# Designing a minibinder against a coenzyme Q methylase

An arginine on one of the target's helices marks this site, offering both a charged tip for hydrogen bonds and a long stem to pack against. Beside it lie short strands and a loop with a proline, a phenylalanine and an alanine in a row. The target is mitochondrial 2-methoxy-6-polyprenyl-1,4-benzoquinol methylase, an enzyme of coenzyme Q biosynthesis, and the binder has 74 residues.

Target sequence: MFDKVAPRYDLMNTILSLGQADGWREATVAAIDPRPGEHILDLAAGTGTSSKPLQAAGASVVAADLSMGMLIEGRARQPEVSFVNADALNLPFASGSFDCVTISFGLRNIPDTLKALREMRRVTKPGGRLVVCEFSTPTWLPFRRLYRDYLMKALPPLAKLASANPAAYSYLAESIATWPDQAGLANVIGEANWRTVEWKNLSGGIVALHRGWN

Starting binder: MKDLKGLTIEEVIKLAKKYAKEVNPDAKAYVILFYSKKTKKYEAVGIGAWLSENPLPTYKDSKDPNKFIEIPLK

Structure prediction before any mutation:
């Protein structure tokens, strides 16, 4: 509906990333460590930007998203990417099919996190890996406070979007605020029976990479 | 959804057609095949439905060990 404007995806990412999105993507690719001939499932892949560097490394990538609109746009923009419509809560793939499952900036939006992580594990080969890139919690307390202040002062454009669409602003703030910190997410990943869960902070903990093994 | 592991390609095709019809009667079904070096065969590992006028992406390089195969419903 044209009269109801949701926050622009790119604008939101830019503001929240502080211009660091390319660095986060590079760190994510490094954590995935794609190898020629590997099969990688890229969940919540949107228009496929995250899948391109994995393909460039020689991996066979399946770019999956629940939104048919995102997939249609991605197909037009990225014709070499293999897009698949998929619900992370009920993945349409055989057990043990992928060497790696990855999800960037999508996991916090899935209603049942534990079920999604169990489905991701189901489709991952024994010895395969999970890589999650998601917003998290700055670890140094003065920086956490400074970052909150930055968001409040840098949010006038978001406040205008929130005034035009208060539900979208409320959702963004609530989804980040209720998302677990680094250790909390690692515990949830472990509850889904991923092993040797480890994490790395990016940009002081604004984003964290988590990796687990099946 | 029923696990696809261990099913023949023909069995997976039937599931793909059923899945696509549940999404929309005009959807195209597809099956995803991975080549297994262990068994030296293509194995069906995924299914889906596609509602776009644009064709599904398929790798046409015959040397690619992985294939996406579109299955028409009609």
């Amino acid at each position: 509906m044209f009269d109801k404007v949701a926050p622009r995806y790119d604008l939101m990412n830019t503001i929240l990333s502080l211009g660091q999105a390319d660095g986060w993507r590079e760190a994510t690719v490094a954590a995935i460590d794609p190898r020629p001939g590997e099969h990688i499932l890229d969940l919540a892949a949107g228009t496929g930007t995250s899948s391109k560097p994995l393909q460039a490394a020689g991996a066979s990538v399946v770019a999956a998203d629940l939104s048919m609109g995102m997939l249609i746009e991605g197909r037009a923009r990225q014709p070499e990417v293999s897009f698949v419509n998929a619900d992370a809560l009920n993945l349409p793939f055989a057990s043990g099919s992928f060497d790696c499952v990855t999800i960037s900036f999508g996991l916090r939006n899935i209603p049942d996190t534990l079920k999604a992580l169990r489905e991701m594990r189901r489709v991952t080969k024994p010895g395969g890996r999970l890589v999650v890139c998601e917003f998290s919690t700055p670890t140094w307390l003065p920086f956490r406070r400074l970052y909150r202040d930055y968001l409040m002062k840098a949010l006038p454009p978001l406040a205008k979007l929130a005034s035009a669409n208060p539900a979208a602003y409320s959702y963004l703030a609530e989804s980040i605020a209720t998302w677990p910190d680094q250790a909390g997410l690692a515990n949830v990943i472990g509850e889904a029976n991923w092993r040797t869960v480890e994490w790395k902070n990016l940009s002081g903990g604004i984003v964290a990479l988590h990796r687990g093994w099946n | 959804m029923k696990d696809l592991k261990g099913l023949t390609i023909e069995e997976v095709i039937k599931l793909a057609k059923k899945y696509a019809k549940e999404v929309n009667p005009d959807a195209k079904a597809y099956v995803i095949l991975f080549y297994s070096k262990k068994t030296k065969k293509y194995e069906a590992v995924g299914i889906g439905a596609w509602l776009s006028e644009n064709p599904l992406p398929t790798y046409k390089d015959s040397k690619d060990p992985n294939k996406f195969i579109e299955i028409p419903l009609k």

Every structure and outcome here is computed, and none is measured. The arginine is target Arg75, and the loop includes target Pro92, Phe93 and Ala94. Each step makes one or two substitutions in the best binder so far, called the template, and is compared with it.

## The binder's strands and their flanking loops

Step 1 changes Ile32 to Tyr and Phe34 to Arg on the binder's first strand. Ile32 rests against target Val84 and Phe93, while Phe34 covers target His39, Val62, Ser97 and Phe98. The pair comes out far behind in the prediction, with no reliable bound arrangement. Extra bulk and a charge may both be awkward on this largely nonpolar surface, but their effects cannot be separated.

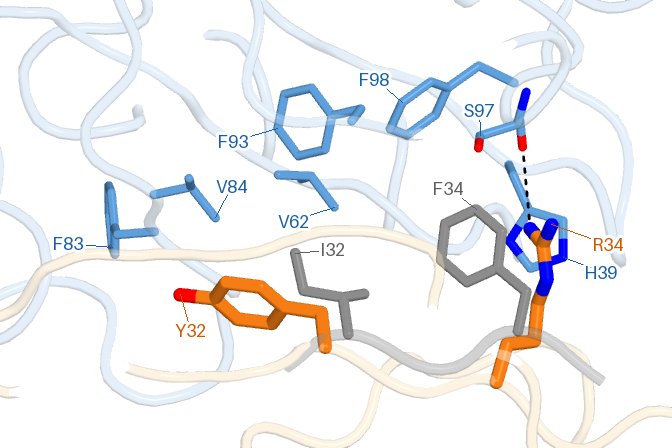
Phe34 to Arg and Ile32 to Tyr near target His39, Val62, Val84, Phe93 and Phe98, with old side chains gray, new ones orange and target residues blue. Only one of the repeated predictions is pictured each time, with dashes for its possible hydrogen bonds; the text goes by what most predictions agree on, which may be fewer bonds.

Step 2 takes Asp3 to Asn. The aspartate forms a salt bridge with target Arg122 and hydrogen bonds to the backbone and side chain of target Ser95. Predicted binding is weaker. Asn3 keeps the backbone bond and still touches the serine, but the salt bridge and side-chain bond go, as do some packing contacts of the binder's first strand. Since the two residues are nearly the same shape, the negative charge is probably what matters.

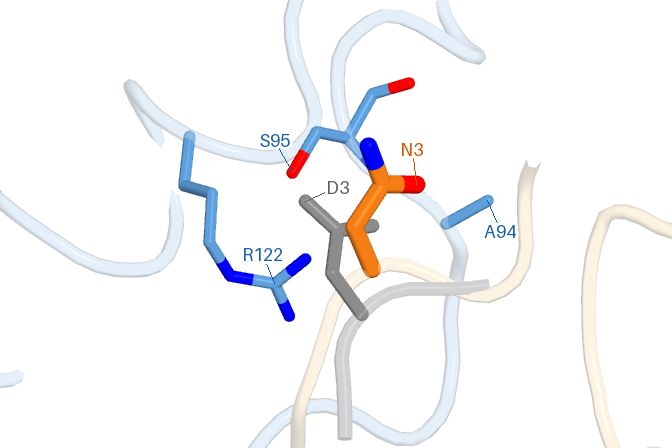
Asp3 to Asn, with target Ala94, Ser95 and Arg122.

In step 3 the substitution is Pro55 to Leu, at a loop position whose backbone hydrogen bonds to target Arg75. This variant comes out behind in the prediction. Leu55 leans on target Ile72, the arginine bond disappears, and the first strand sheds the same contacts as in step 2. Proline's rigid ring may hold the backbone where Arg75 can reach it.

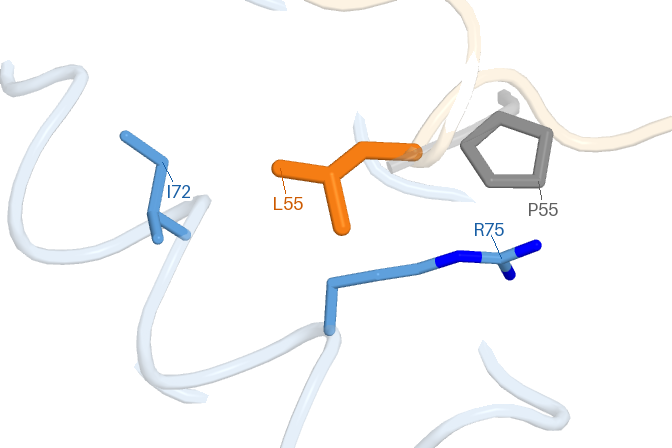
Pro55 to Leu beside target Ile72 and Arg75.

Step 4 combines Ile47 to Leu with Tyr59 to Phe. Ile47, on the binder's second strand, lies against target Pro92 and shares a backbone hydrogen bond with it; Tyr59 has no lasting target contact. Predicted binding is far weaker, and the model cannot place the binder with confidence. Leucine favors strands less than isoleucine does, which could disturb the backbone pairing, though the missing tyrosine hydroxyl could also matter to the fold.

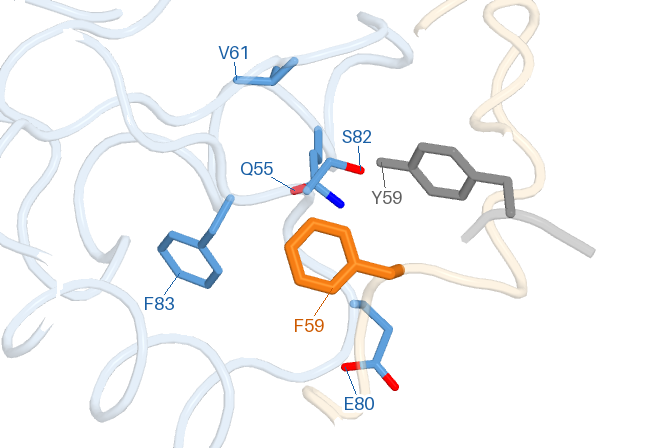
Tyr59 to Phe, with the variant laid onto the earlier pose near target Val61, Glu80, Ser82 and Phe83.

Step 5 changes Phe34 to Ile, replacing the ring that spans target His39, Val62, Ser97 and Phe98. The design comes out ahead in the prediction, and Ile34 enters the template. Of those partners it keeps only His39. Elsewhere, binder Val23 meets target Asn85, Pro65 makes a backbone hydrogen bond to target His39, and Asn66 reaches target Gly37. A smaller, strand-favoring side chain may let the neighboring loop settle closer.

Binder Tyr30, Ile32 and Trp50 give up their contacts with target Val84, Phe93 and Met68, respectively. The Tyr30 and Ile32 contacts also vanish in steps 2 and 3, so their loss is unlikely to explain those setbacks by itself.

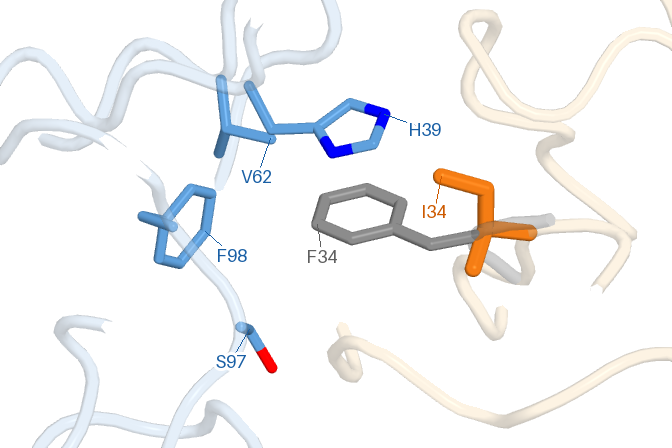
Phe34 to Ile, with target His39, Val62, Ser97 and Phe98.

## The long loop and the target's strands

Step 6 reverses a charge with Glu53 to Lys, where the glutamate has no consistent partner on the target. Predicted binding is essentially unchanged, so the template keeps Glu53. The lysine finds no partner either, and the contact between binder Val23 and target Asn85 drops out. This position probably faces mostly solvent.

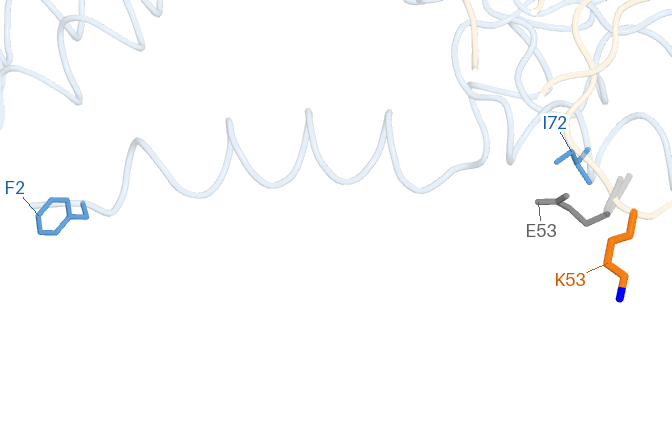
Glu53 to Lys, with target Phe2 and Ile72.

Step 7 lengthens Asn66 to Gln. The asparagine touches target Gly37 and hydrogen bonds through its backbone to target Ser60. The two versions come out level in the prediction, and Asn66 stays. Glutamine reproduces both interactions, as makes sense for a similar side chain when the hydrogen bond comes from the main chain.

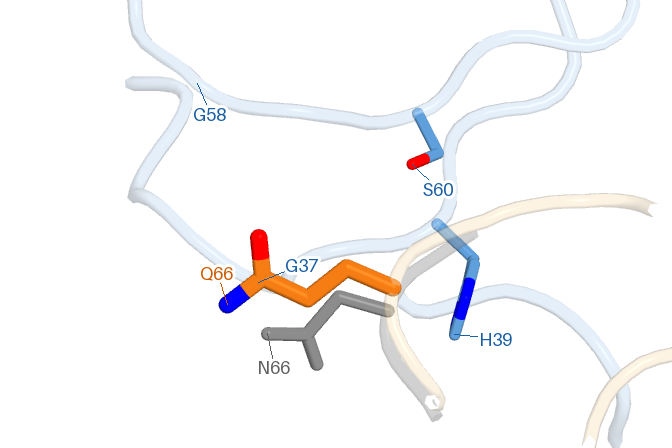
Asn66 to Gln near target Gly37, His39 and Ser60.

Step 8 turns Phe68 to Glu. In the template, this ring lies across target His39, Ser60, Val61 and Val62. The variant falls far behind in the prediction and has no dependable docking position. Glutamate removes a broad nonpolar face and would put a charge against the valines, where shedding its water is likely to be costly.

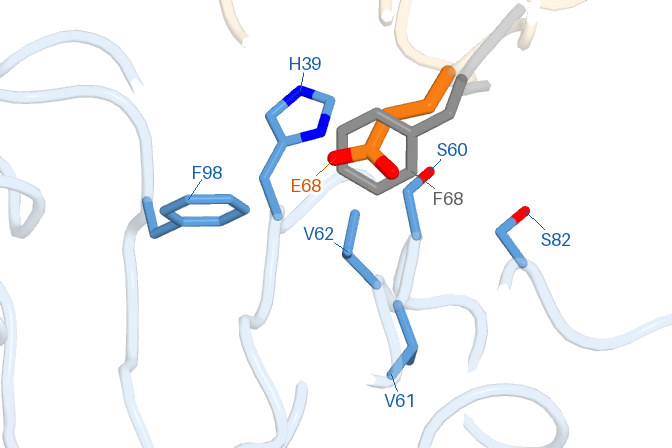
Phe68 to Glu, with target His39, Ser60, Val61 and Val62.

Step 9 removes a hydroxyl with Tyr30 to Phe. In the current template, the tyrosine hydrogen bonds to target Arg75 and the backbone of target Phe83. Predicted binding is stronger, and Phe30 is carried forward. Both bonds are gone, and the ring now sits against target Val84. A partly buried hydroxyl has to repay the cost of leaving water, and here plain nonpolar packing may be the better trade.

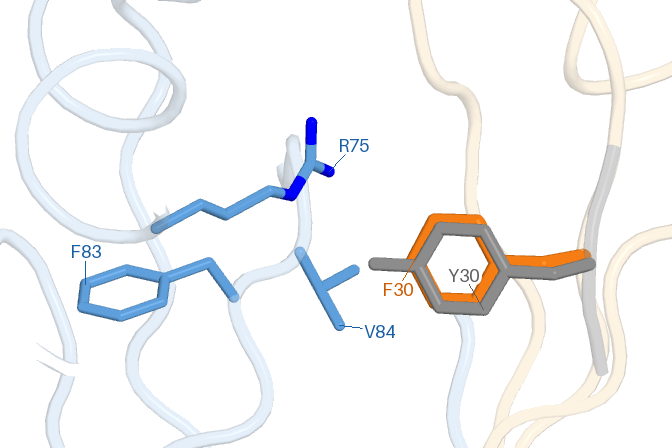
Tyr30 to Phe among target Arg75, Phe83 and Val84.

Step 10 enlarges Phe68 to Trp. The phenylalanine now touches target Phe98 as well as His39, Ser60, Val61 and Val62. In the prediction, tryptophan comes out behind. It reaches the same target residues, while binder Lys5 loses touch with target Ser95. The contacts offer little explanation, though the larger ring may fit less comfortably.

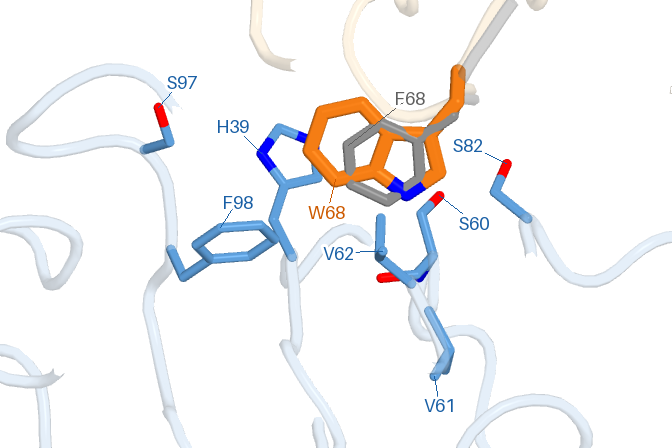
Phe68 to Trp against target His39, Ser60, Val61, Val62 and Phe98.

Step 11 tries Phe68 to Glu in the Phe30 template, replacing the ring on that same target patch. Predicted binding is far weaker, again without a trustworthy complex. Together, the Glu and Trp results suggest that this spot needs a nonpolar group of about phenylalanine's size.

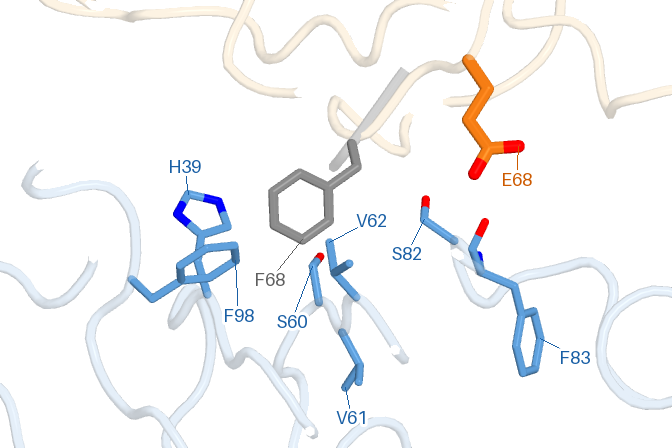
Phe68 to Glu, with the variant laid onto the earlier pose by target His39, Val61, Val62 and Phe98.

## Around target Ala94 and Ser60

Step 12 pairs Met1 to Arg with Val45 to His. Met1 rests on target Pro92 and makes a backbone hydrogen bond to target Asn90, while Val45 pairs backbone to backbone with target Ala94. The prediction puts this design far behind and settles on no convincing binding mode. Histidine might crowd the strand pairing, or arginine might be a poor cover for the proline; either substitution could be responsible.

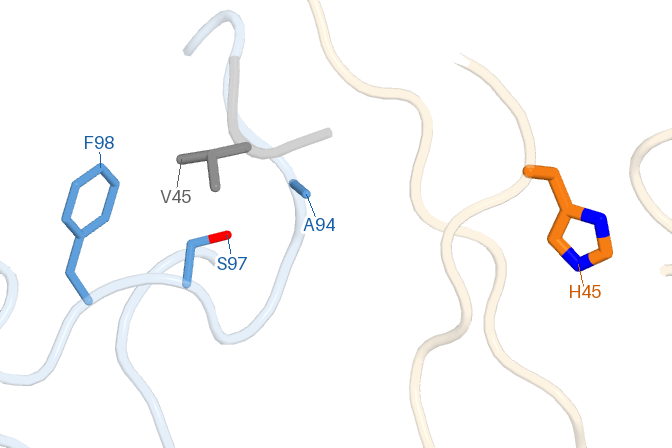
Val45 to His, with the variant laid onto the earlier pose near target Ala94, Ser97 and Phe98.

Step 13 changes Asn66 to His, at the position that touches target Gly37 and bonds through its backbone to target Ser60. Predicted binding is much weaker. His66 keeps that backbone bond, adds hydrogen bonds to target Ser60 and Ser82, and presses against target Val61 and Val62.

However, the whole binder shifts. It picks up contacts with target Asn85, Phe93 and Phe98, but binder Lys5, Asn54 and Pro65 part from target Ser95, Ile72 and His39, respectively. Since flexible glutamine is tolerated here, the rigid ring may obtain its local contacts at the expense of the overall fit.

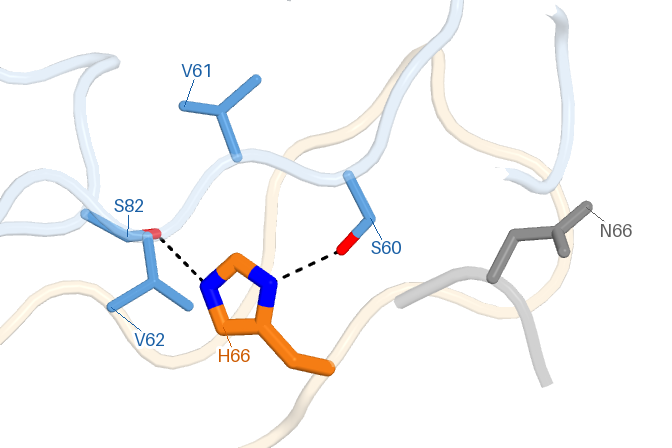
Asn66 to His, with the old binder laid onto the new pose by target Ser60, Val61, Val62 and Ser82.

Step 14 swaps Lys5 to Gln, where the lysine lies against target Ser95. The prediction shows no real difference, and the template keeps Lys5. Glutamine only grazes target Ala94 and Ser95, and binder Asn54 gains a hydrogen bond to the backbone of target Ile72. Neither the lysine's charge nor its packing appears essential.

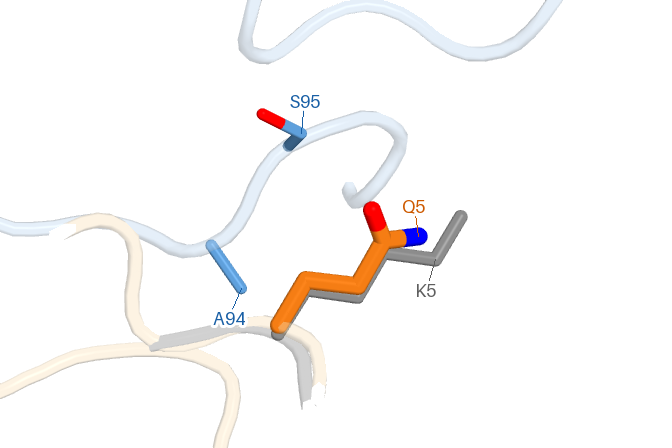
Lys5 to Gln next to target Ala94 and Ser95.

## The Arg75 flank and the N-terminal loop

Step 15 changes Leu56 to Gln, replacing a side chain that leans on target Arg75. Predicted binding holds about steady, so Leu56 remains. Glutamine makes no persistent target contact. Meanwhile binder Val45 touches target Ser97, and the backbone bond to target His39 passes from binder Pro65 to Asn66. The leucine contact seems to be a minor one.

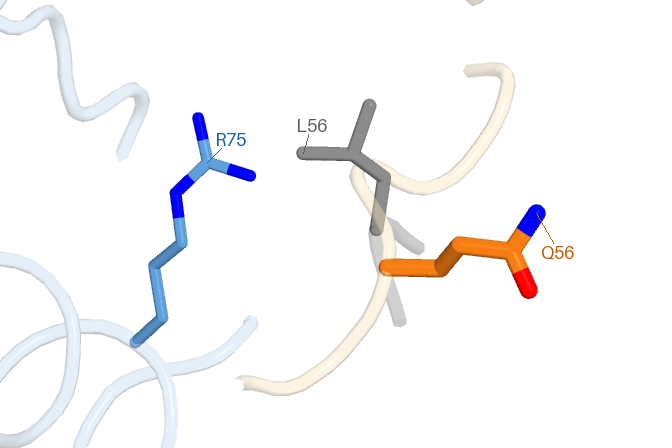
Leu56 to Gln beside target Arg75.

Step 16 makes Trp50 to Tyr and Tyr59 to Lys together. Trp50 only brushes target Met68 and Arg75, and Tyr59 has no regular target partner. The pair comes out ahead in the prediction, and both substitutions join the template.

Tyr50 just reaches Arg75, and Lys59 skims the target from Pro79 to Ser82. Binder Pro57 gains a contact with target Pro79, while Leu51 leaves target Met68. The smaller ring may let the loop reseat, or the lysine may benefit from being near target Glu80, although no salt bridge is seen. Neither substitution can be credited alone.

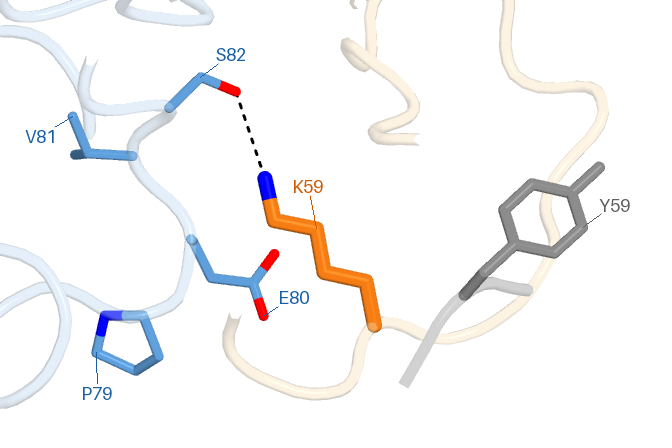
Tyr59 to Lys, with the old binder laid onto the new pose near target Pro79, Glu80, Val81 and Ser82.

Step 17 takes Leu4 to Met, where leucine nestles against target Phe93 and Ala94. The result is a tie in the prediction, leaving Leu4 in place. Methionine covers the same residues, suggesting that either medium-sized nonpolar side chain will do.

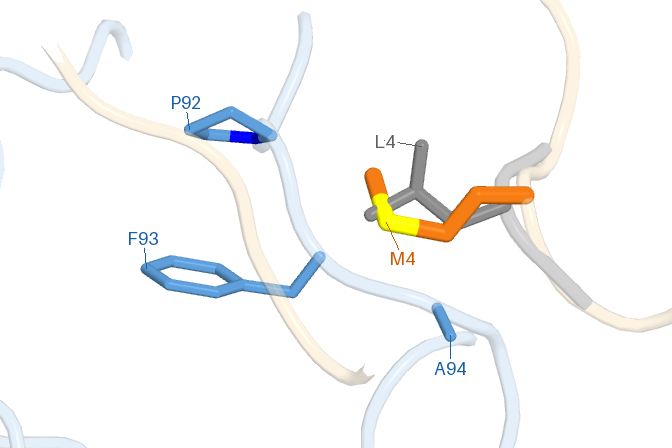
Leu4 to Met, with target Pro92, Phe93 and Ala94.

Step 18 combines Gly48 to Ile with Pro57 to Asp. Gly48 is in faint contact with target Val84, and Pro57 sits against target Arg75 and Pro79. This design comes out far behind in the prediction. Ile48 does pack against Val84, and Asp57 makes a backbone hydrogen bond to Arg75. Binder Glu70 also gains a salt bridge to that arginine, and Lys59 bonds to the backbone of target Glu80.

Against that, the proline's packing is gone, along with binder Ala49's backbone bond to Arg75 and Val23's contact with target Asn85. Added bulk at the glycine or a looser loop could be the cause, and the pair does not reveal which.

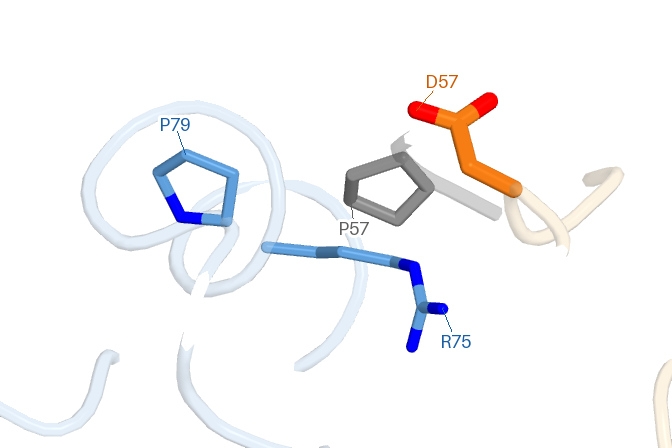
Pro57 to Asp by target Arg75 and Pro79.

## The whole interface

The best design is the template from step 16, carrying Tyr30 to Phe, Phe34 to Ile, Trp50 to Tyr and Tyr59 to Lys. Its predicted binding is far stronger than the starting binder's, and its interface is modelled with confidence.

Final binder: MKDLKGLTIEEVIKLAKKYAKEVNPDAKAFVILIYSKKTKKYEAVGIGAYLSENPLPTKKDSKDPNKFIEIPLK

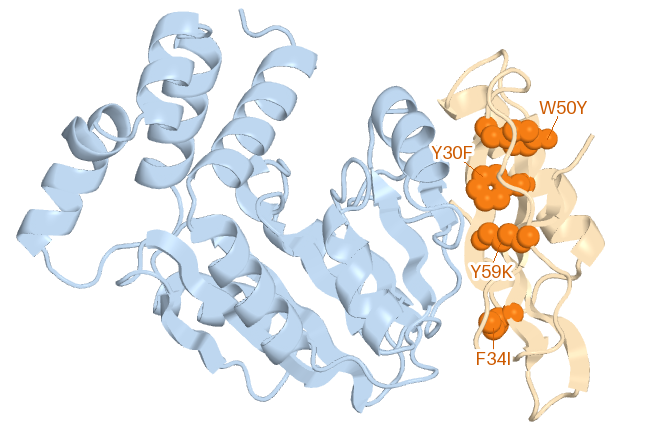
The whole final complex, with the target pale blue, the binder pale orange and the side chains that differ from the start as orange spheres.

The predictions favor a binder whose second strand pairs with the backbone of target Ala94 and Pro92, here through the branched residues Val45 and Ile47. Next to this, they favor a negative charge at binder position 3 for target Arg122 and Ser95, and Leu or Met at position 4 over target Phe93.

On the target's strands, the preferred cover for His39, Ser60, Val61 and Val62 is binder Phe68, with a compact Ile at position 34 and Asn or Gln at 66. Near target Val84, Phe does better than Tyr at binder position 30. Around target Arg75, the favored design keeps Pro55, Pro57 and the backbone bond from Ala49, with Tyr50 and Lys59 supported only as a pair. Binder positions 5, 53 and 56 accept the polar replacements tried.

The predictions argue against neutralizing Asp3, replacing Pro55 with Leu, placing His at 66, or putting Glu or Trp at 68. They also urge caution with changes at binder positions 32, 45, 47 and 48, although each was tested only alongside another substitution. Throughout, they favor side chains that preserve the overall fit over those that merely add local contacts.